# A nanobody against a MATH domain from *Caenorhabditis tropicalis*

The most distinctive residue of this site is a tyrosine that sits in a loop just past the end of a strand, where both the framework and the CDRs of a nanobody can close around it. It belongs to the target, a MATH domain-containing protein from *Caenorhabditis tropicalis*. Every structure and binding effect described here is a computational prediction, with no experimental measurement behind it.

Target sequence: MDKGEWKSSLMKYHFNIPLNVIIDHRNDHLDVWFYCKRNSSIPWSVQCAFQIQIVHPSGKTKSEEQEMVFKTPQGYCWYHFMKWEEMKKEYLVGDQLTVSVNVVINKITGICVNSCSTPYLVSWKKPKFFFLN

Starting nanobody: QVQLVESGGGLVQAGGSLRLSCTASGYSLSGFAMAWYRQAPGKERELVAAINTNGSANYADSVKGRFTISRDNTKNTVSLQMDSLKPEDTAVYYCNAREVVFDDDDLYNFWGQGTQVTVSS

Predicted structure:
């Protein structure tokens, strides 16, 4: 991190699929990562679509979305999601940034709790707040 | 430890083409999001193109349709094909590799030394 660090939060799903979001301040921009932390020697895959929204106090959003198939611990980065000064001037409320994350899991293989091979949809929206340094 | 090495820069006339290449010794780039940045004299470093591990590519507006980023994991390379070059593309071009350290939510961020691209009118 070039400056103060933001705290990401881990979103957990029923099938122990550890997904995380990181906000990174670099080159006067805010970069956003979405990544899967699952590490297993048994072959597995998670096909998911994910949307990241940074929410303006007016309720408007700056939004990006992507789809990936995760088979290893890895992530996706939106470079230059927003200018750092734009975020500070227009998006903070009480030194907090509101980030909304929507994830749709389309297919899972090789991950078993109760029903590993059954496709299912997990969709939820939860505002997240970051403390800026 | 990780050394990113750029090659393919040089002097070219406007309208010409160059292909930049980036590789690393002793490290696989396949797990990294890769990017090319450039910095012209007196200007801030700017993002030119990025390619994620899934092959999704993104470009600065100023280079869309002219530049193509690609990766070849079997050769451990990331390339930037630059066509229809303009004098305003003159800059030092830097390869960048980024990966999330999955154990502690930190980020690897590695830079090459840069390669000069000069486009004459």
């Amino acid at each position: 991190m070039d400056k103060g660090e933001w705290k990401s939060s881990l979103m957990k799903y029923h099938f122990n699929i550890p997904l995380n979001v990181i906000i990174d301040h670099r080159n006067d921009h805010l970069d956003v990562w979405f990544y899967c932390k699952r590490n297993s020697s048994i072959p597995w895959s998670v096909q998911c679509a994910f949307q990241i929204q940074i929410v303006h106090p007016s309720g408007k959003t700056k939004s990006e979305e992507q789809e990936m198939v995760f088979k290893t611990p890895q992530g996706y980065c939106w470079y230059h999601f927003m200018k750092w000064e734009e975020m500070k001037k227009e998006y903070l409320v009480g030194d907090q940034l509101t980030v909304s994350v929507n994830v749709v899991i389309n297919k899972i293989t090789g991950i078993c709790v109760n029903s590993c091979s059954t496709p299912y949809l997990v969709s939820w929206k939860k505002p997240k707040f970051f403390f800026l340094n | 430890q990780v050394q990113l090495v750029e090659s393919g820069g040089g002097l070219v006339q406007a309208g010409g083409s160059l292909r930049l290449s980036c590789t690393a010794s002793g490290y696989s780039l396949s797990g990294f999001a890769m990017a090319w940045y450039r910095q012209a004299p007196g200007k801030e470093r700017e993002l030119v193109a990025a390619i994620n591990t899934n092959g999704s590519a993104n470009y600065a507006d100023s280079v869309k349709g002219r530049f193509t980023i690609s990766r070849d994991n079997t050769k451990n390379t990331v390339s930037l094909q630059m066509d229809s070059l303009k004098p305003e593309d003159t800059a030092v071009y830097y390869c960048n590799a980024r990966e999330v350290v999955f154990d502690d939510d930190d980020l690897y961020n590695f830079w090459g030394q840069g390669t000069q691209v000069t486009v004459s009118s």

Numbering runs sequentially along each chain and follows no antibody scheme. The tyrosine is the target's Tyr79, surrounded at the start by binder Ala33, Ala35, Leu47, Ala50 and Arg98. On one side, CDR2 lies along the target strand carrying Tyr76 and Cys77. On the other, CDR3 covers the target's Trp33 and Tyr35 and approaches its charged Asp24, Arg26, Asp31 and Lys37. Each mutant adds one edit to the running best, which is initially the starting nanobody.

## CDR3 over Trp33, CDR2 beside Tyr76

In the L107R variant, predicted recognition of the target is poorer than in the running best. Leu107 in CDR3 packs against the target's Asp24 and Trp33, whereas arginine only grazes its Ile22 and Tyr35. Binder Asp105 also loses its salt bridge to target Lys37, and binder Asn109 leaves target Arg26. A compact hydrophobic side chain probably covers the indole better than a long, charged one.

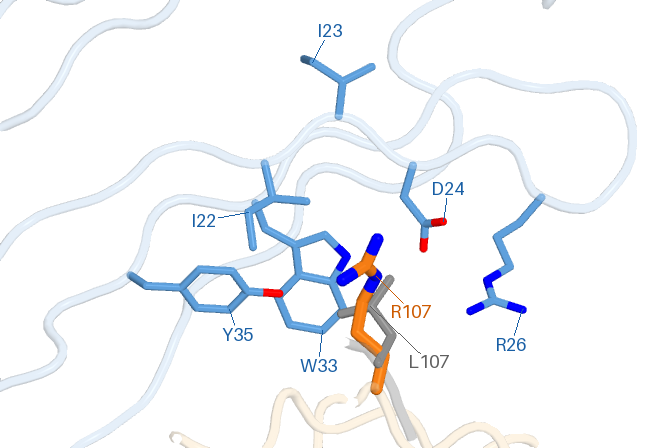
L107R, with the old side chain in gray, the new one in orange and target residues, including Asp24 and Trp33, in blue. The close-ups each come from a single predicted structure, whose polar contacts are dashed; the text goes by what most predictions agree on, which may be fewer bonds.

In the E99W variant, the modelled bond with the target is weaker than in the running best. Glu99 in CDR3 merely brushes target Trp33, and tryptophan makes equally little contact with target Pro73. The large ring finds nothing substantial to pack against, though such marginal contacts do not explain the loss.

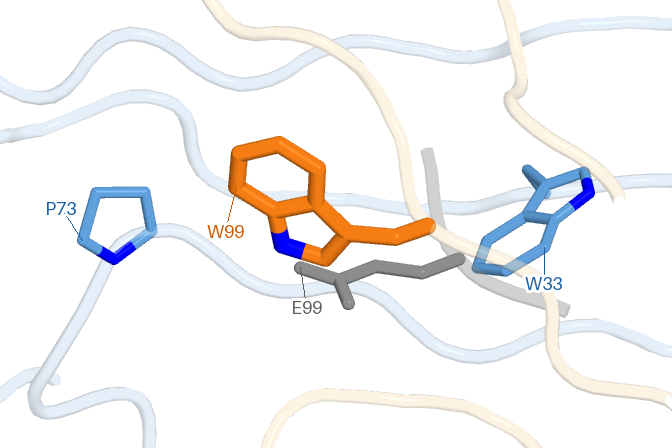
E99W with the target's Trp33 and Pro73.

Relative to the running best, N54F is predicted to weaken the association greatly. Asn54 in CDR2 rests on the target's Met68 and Tyr76, neighbours that might seem to invite an aromatic ring. The mutant has no reliable pose, however, so I can only suspect that this spot prefers something small and polar.

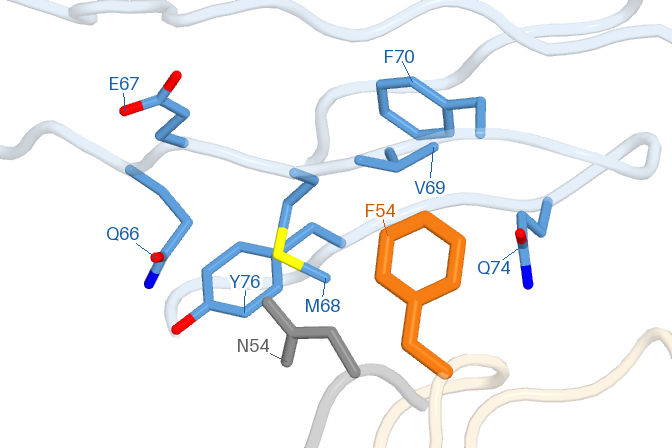
N54F with target residues including Met68 and Tyr76.

## The charged patch around Arg26

Computed binding after N109D is better than that of the running best. Asn109, late in CDR3, simply packs against target Arg26; aspartate has nearly the same shape and adds the charge for a salt bridge. The binder's framework also engages, with Tyr37 hydrogen bonding to Arg26 and touching target Asn27, and the backbone of Arg45 bonding to Asn27. Binder Arg98 loses its packing on target Tyr79, but the charge pairing plausibly outweighs that. N109D is carried forward.

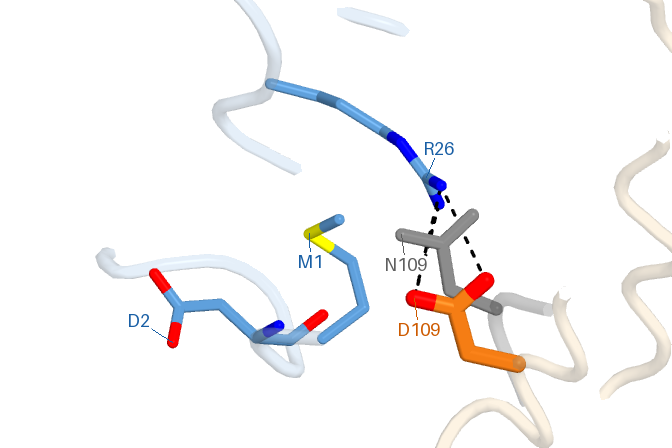
N109D with the target's Met1, Asp2 and Arg26.

In this binder, D109S is expected to reduce binding. Serine trades the salt bridge to target Arg26 for a hydrogen bond between its own backbone and that of target Asp2. Binder Tyr37 and Trp111 also let go of Arg26, although binder Arg98 returns to target Tyr79. With both asparagine and serine trailing aspartate, the negative charge seems to be what counts.

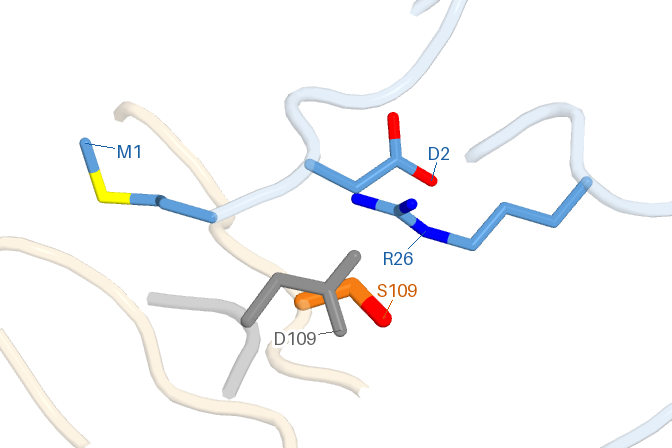
D109S with the target's Met1, Asp2 and Arg26.

In the R98Q variant, predicted recognition improves on the running best. Arg98 in CDR3 forms salt bridges with the target's Asp24 and Asp31 and packs on Trp33, but it also presses against the like-charged Arg26. Glutamine keeps only the Trp33 packing. Elsewhere, binder Thr53 bonds to the backbone of target Gly75 and binder Phe102 settles on target Tyr35 and Gln74, while binder Arg45, Ser56 and Val100 give up contacts. My reading is that relieving the repulsion, with a side chain still long enough to cover Trp33, is worth more than the salt bridges. R98Q joins N109D in the running best.

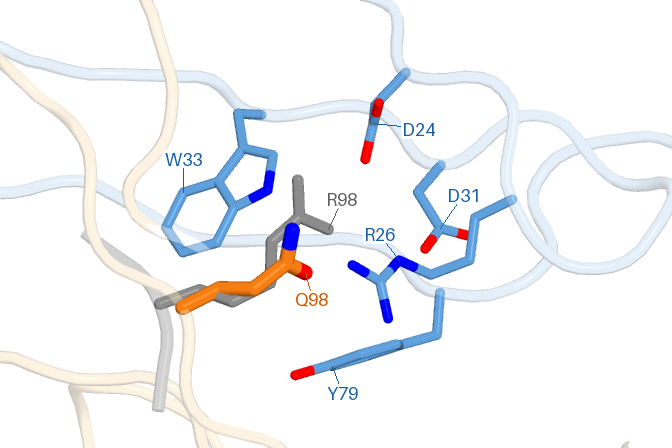
R98Q with the target's Asp24, Arg26, Asp31, Trp33 and Tyr79.

## The aromatic surface of Tyr76, Tyr79 and Trp33

In the N54D variant, the bond with the target is predicted to be weaker than in the running best. Aspartate packs on target Tyr76 just as asparagine does, and binder Gln98 gains a contact with target Arg26. The contacts do not account for the drop; the cost may lie in partly burying a charge that has no partner.

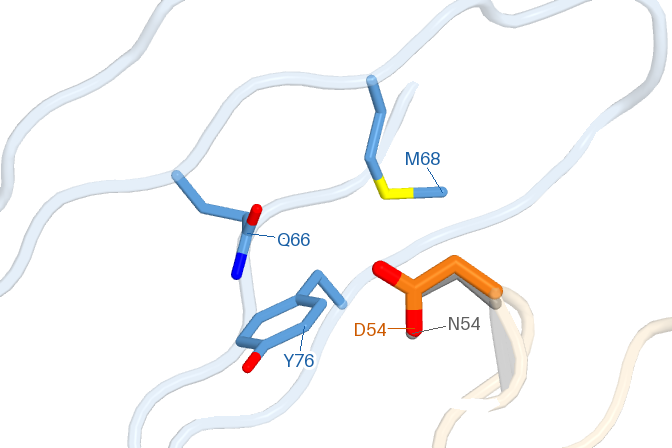
N54D with the target's Gln66, Met68 and Tyr76.

Relative to the running best, A50R sharply weakens the modelled association. Ala50, at the base of CDR2, packs on target Tyr79, and with arginine the complex cannot be placed with confidence. A flexible positive charge is probably hard to accommodate against this ring, particularly with target Arg26 in the vicinity.

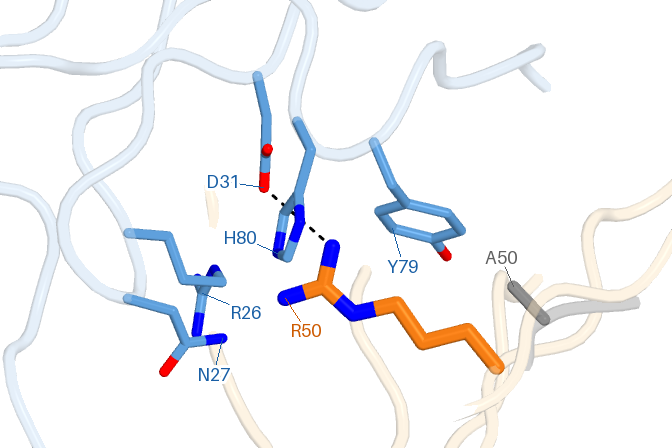
A50R with target residues including Arg26, Tyr79 and His80.

Predicted binding after V100E is far worse than that of the running best. Val100 in CDR3 sits on the target's Trp33 and Tyr35, a natural place for a small hydrophobic group. The glutamate mutant yields no dependable pose, presumably because a carboxylate would have to shed its water against those rings with little in return.

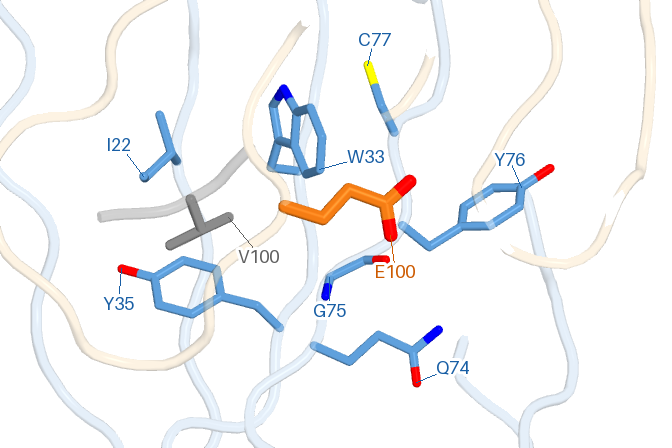
V100E laid onto the earlier design's pose, with target residues including Trp33 and Tyr35.

In this binder, Q98S reduces computed binding. Serine still touches target Trp33, as glutamine does, and adds a hydrogen bond to target Arg26. Despite some new contacts elsewhere, binder Phe102 slips off the target's Tyr35 and Gln74, and binder Leu107 off its Ile22. Removing arginine's charge is apparently only part of the story at position 98: glutamine's length may help keep CDR3 seated.

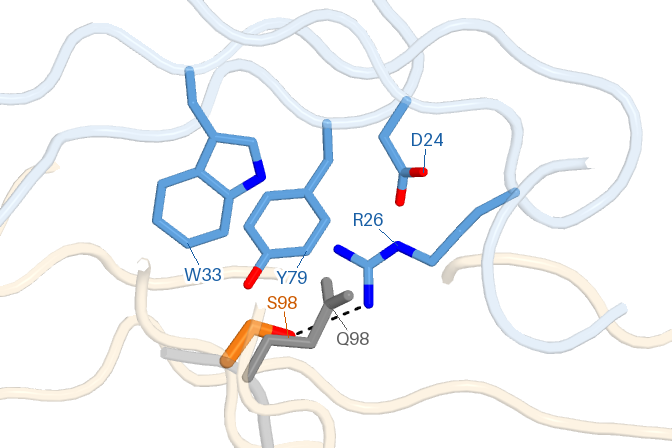
Q98S with the target's Asp24, Arg26, Trp33 and Tyr79.

In the N96G variant, recognition is expected to be poorer than in the running best. Asn96, at the start of CDR3, hydrogen bonds to target Arg26, while glycine makes no lasting contact. Binder Val100 and Phe102 lose their packing on target Trp33 and Tyr35 respectively, and binder Thr53 loses its bond to target Gly75. The amide may therefore anchor more than its own neighbourhood.

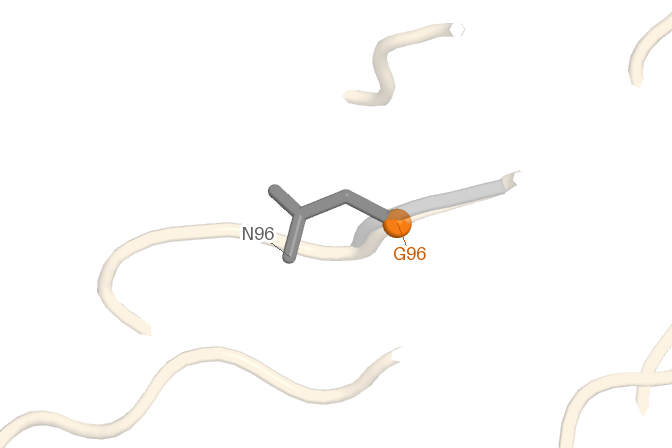
N96G, with the old binder laid onto the new pose and no target residue near enough to be drawn.

## CDR2 along the strand from Tyr76 to Trp78

In the N52R variant, the predicted bond with the target is much weaker than in the running best. Asn52 in CDR2 packs on target Tyr76 and hydrogen bonds to the backbone of target Cys77. Arginine leaves no trustworthy pose to inspect. A bond to a strand's backbone demands a precise reach, which this long side chain likely overshoots.

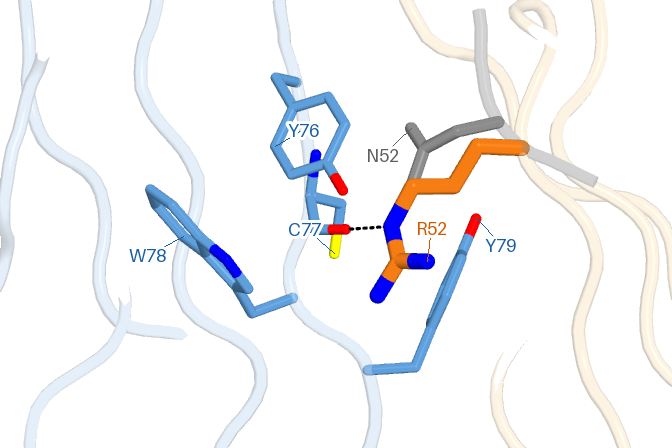
N52R with the target's Tyr76, Cys77, Trp78 and Tyr79.

Relative to the running best, N52Q is also computed to weaken the association greatly. Glutamine keeps both the Tyr76 packing and the Cys77 backbone bond. Yet binder Asn54 comes off target Tyr76 and binder Phe102 off target Tyr35 and Gln74, even as binder Tyr37 and Val100 find new contacts. I infer that one extra methylene preserves the local bond only by displacing its surroundings.

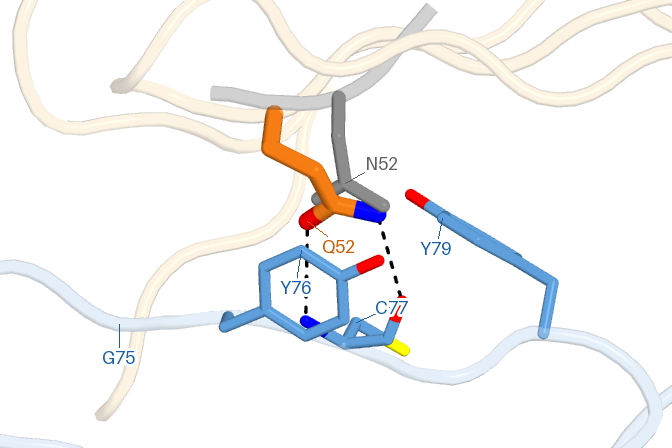
N52Q with the target's Gly75, Tyr76, Cys77 and Tyr79.

Modelled binding after N54I is far worse than that of the running best. Isoleucine keeps asparagine's packing on target Tyr76 and adds target Met68. Farther off, binder Val100 shifts from target Trp33 to Ile22, binder Ala35 leaves target Tyr79, and binder Phe102 leaves target Tyr35. Taken with phenylalanine and aspartate, this suggests that position 54 needs a small, neutral, polar residue, perhaps to hold the shape of CDR2.

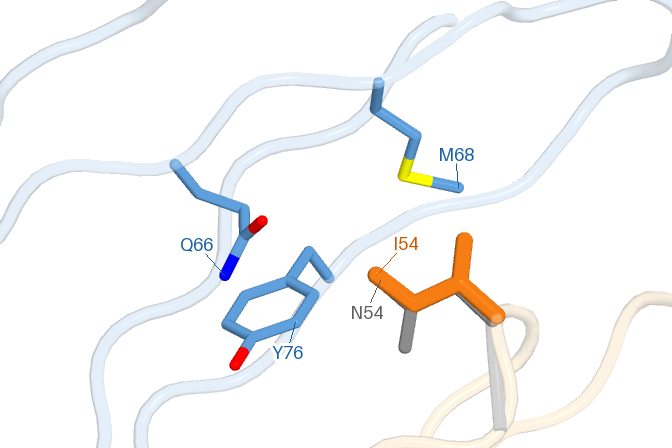
N54I with the target's Gln66, Met68 and Tyr76.

In this binder, A50Y is predicted to boost binding. Where alanine touches only target Tyr79, tyrosine packs on both Trp78 and Tyr79. Binder Tyr37 now packs on Tyr79 too and hydrogen bonds to target His80, and the backbone of binder Ala33 bonds to Tyr79. There is room here after all, so arginine's trouble is more likely its charge or flexibility than its size. A50Y is carried forward with R98Q and N109D.

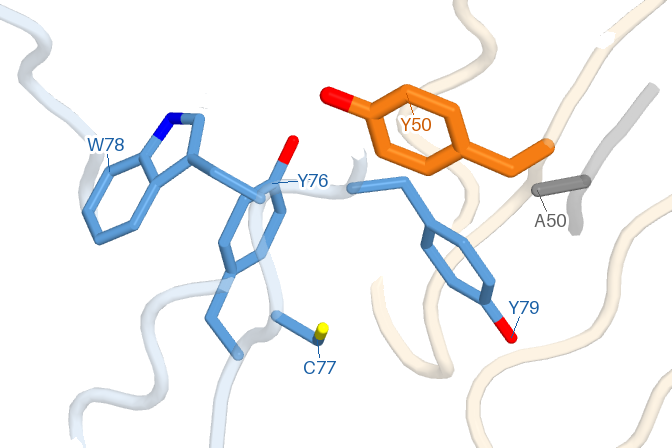
A50Y with the target's Tyr76, Cys77, Trp78 and Tyr79.

## The base and tip of CDR3

In the N96A variant, predicted recognition is much poorer than in the running best. With Tyr50 in place, binder Asn96 hydrogen bonds to target Tyr79, and alanine has no stable contact to offer. Binder Tyr37 loses the target's Tyr79 and His80, and binder Tyr50 loses its Trp78. As with glycine, removing the amide appears to loosen contacts well beyond the edit.

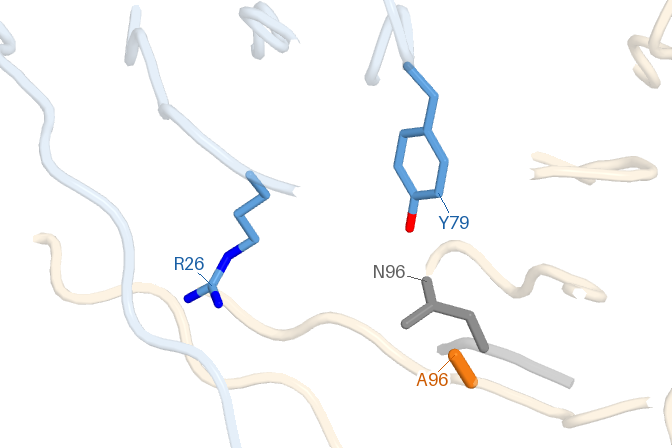
N96A with the target's Arg26 and Tyr79.

In the D105S variant, the computed bond with the target is weaker than in the running best. Asp105 forms a salt bridge with target Lys37; serine instead makes a backbone hydrogen bond to target Trp6, and the pose shifts. Binder Phe102, Leu107 and Tyr108 pick up new contacts, but binder Val100 leaves target Tyr35 and Phe102 leaves target Pro73. The salt bridge probably helps hold CDR3 in register.

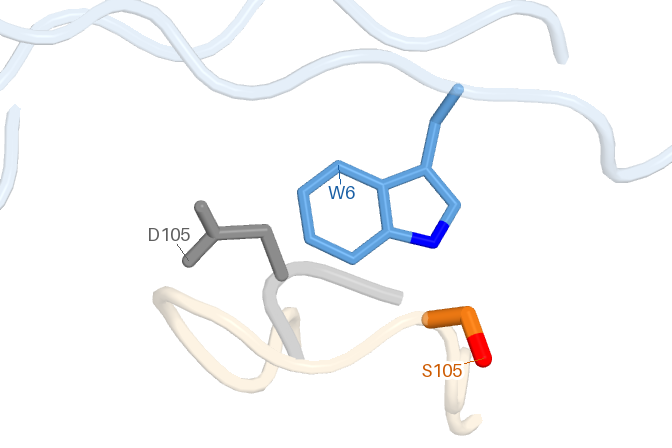
D105S with the target's Trp6, the old binder laid onto the new pose.

## The whole interface

The best design overall carries A50Y, R98Q and N109D. It is predicted to bind far better than the starting nanobody, and its interface is modelled with confidence.

Final nanobody: QVQLVESGGGLVQAGGSLRLSCTASGYSLSGFAMAWYRQAPGKERELVAYINTNGSANYADSVKGRFTISRDNTKNTVSLQMDSLKPEDTAVYYCNAQEVVFDDDDLYDFWGQGTQVTVSS

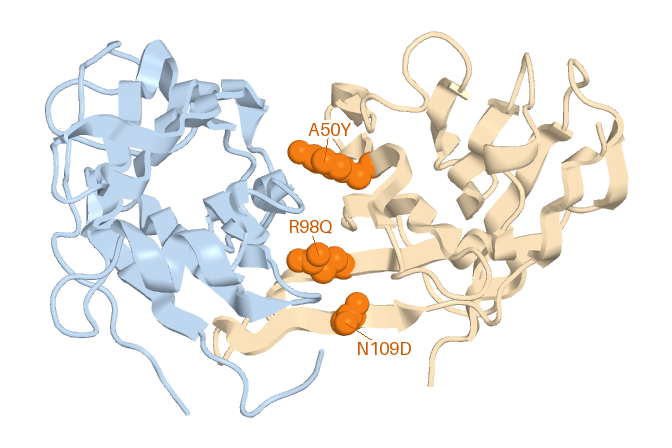
The final complex, with the target in pale blue, the binder in pale orange and side chains that differ from the start as orange spheres.

The predictions favor a binder that encloses target Tyr79, with Tyr50 extending the packing to Trp78, Tyr37 reaching His80 and Asn96 supplying a hydrogen bond. Along the target's Tyr76 and Cys77, they favor asparagine at binder positions 52 and 54. Over its Trp33 they favor hydrophobic Val100 and Leu107 beside a neutral Gln98, which in the final model hydrogen bonds to target Asp31 and Trp33. Acidic side chains belong opposite basic partners, with binder Asp109 facing target Arg26 and binder Asp105 facing target Lys37.

They disfavor arginine at binder positions 50, 52, 98 and 107, negative charge at 54 or 100, hydrophobic bulk at 54 and tryptophan at 99. They also argue against lengthening the side chain at 52, even by a single carbon, and against trimming those at 96, 98, 105 or 109 to glycine, alanine or serine.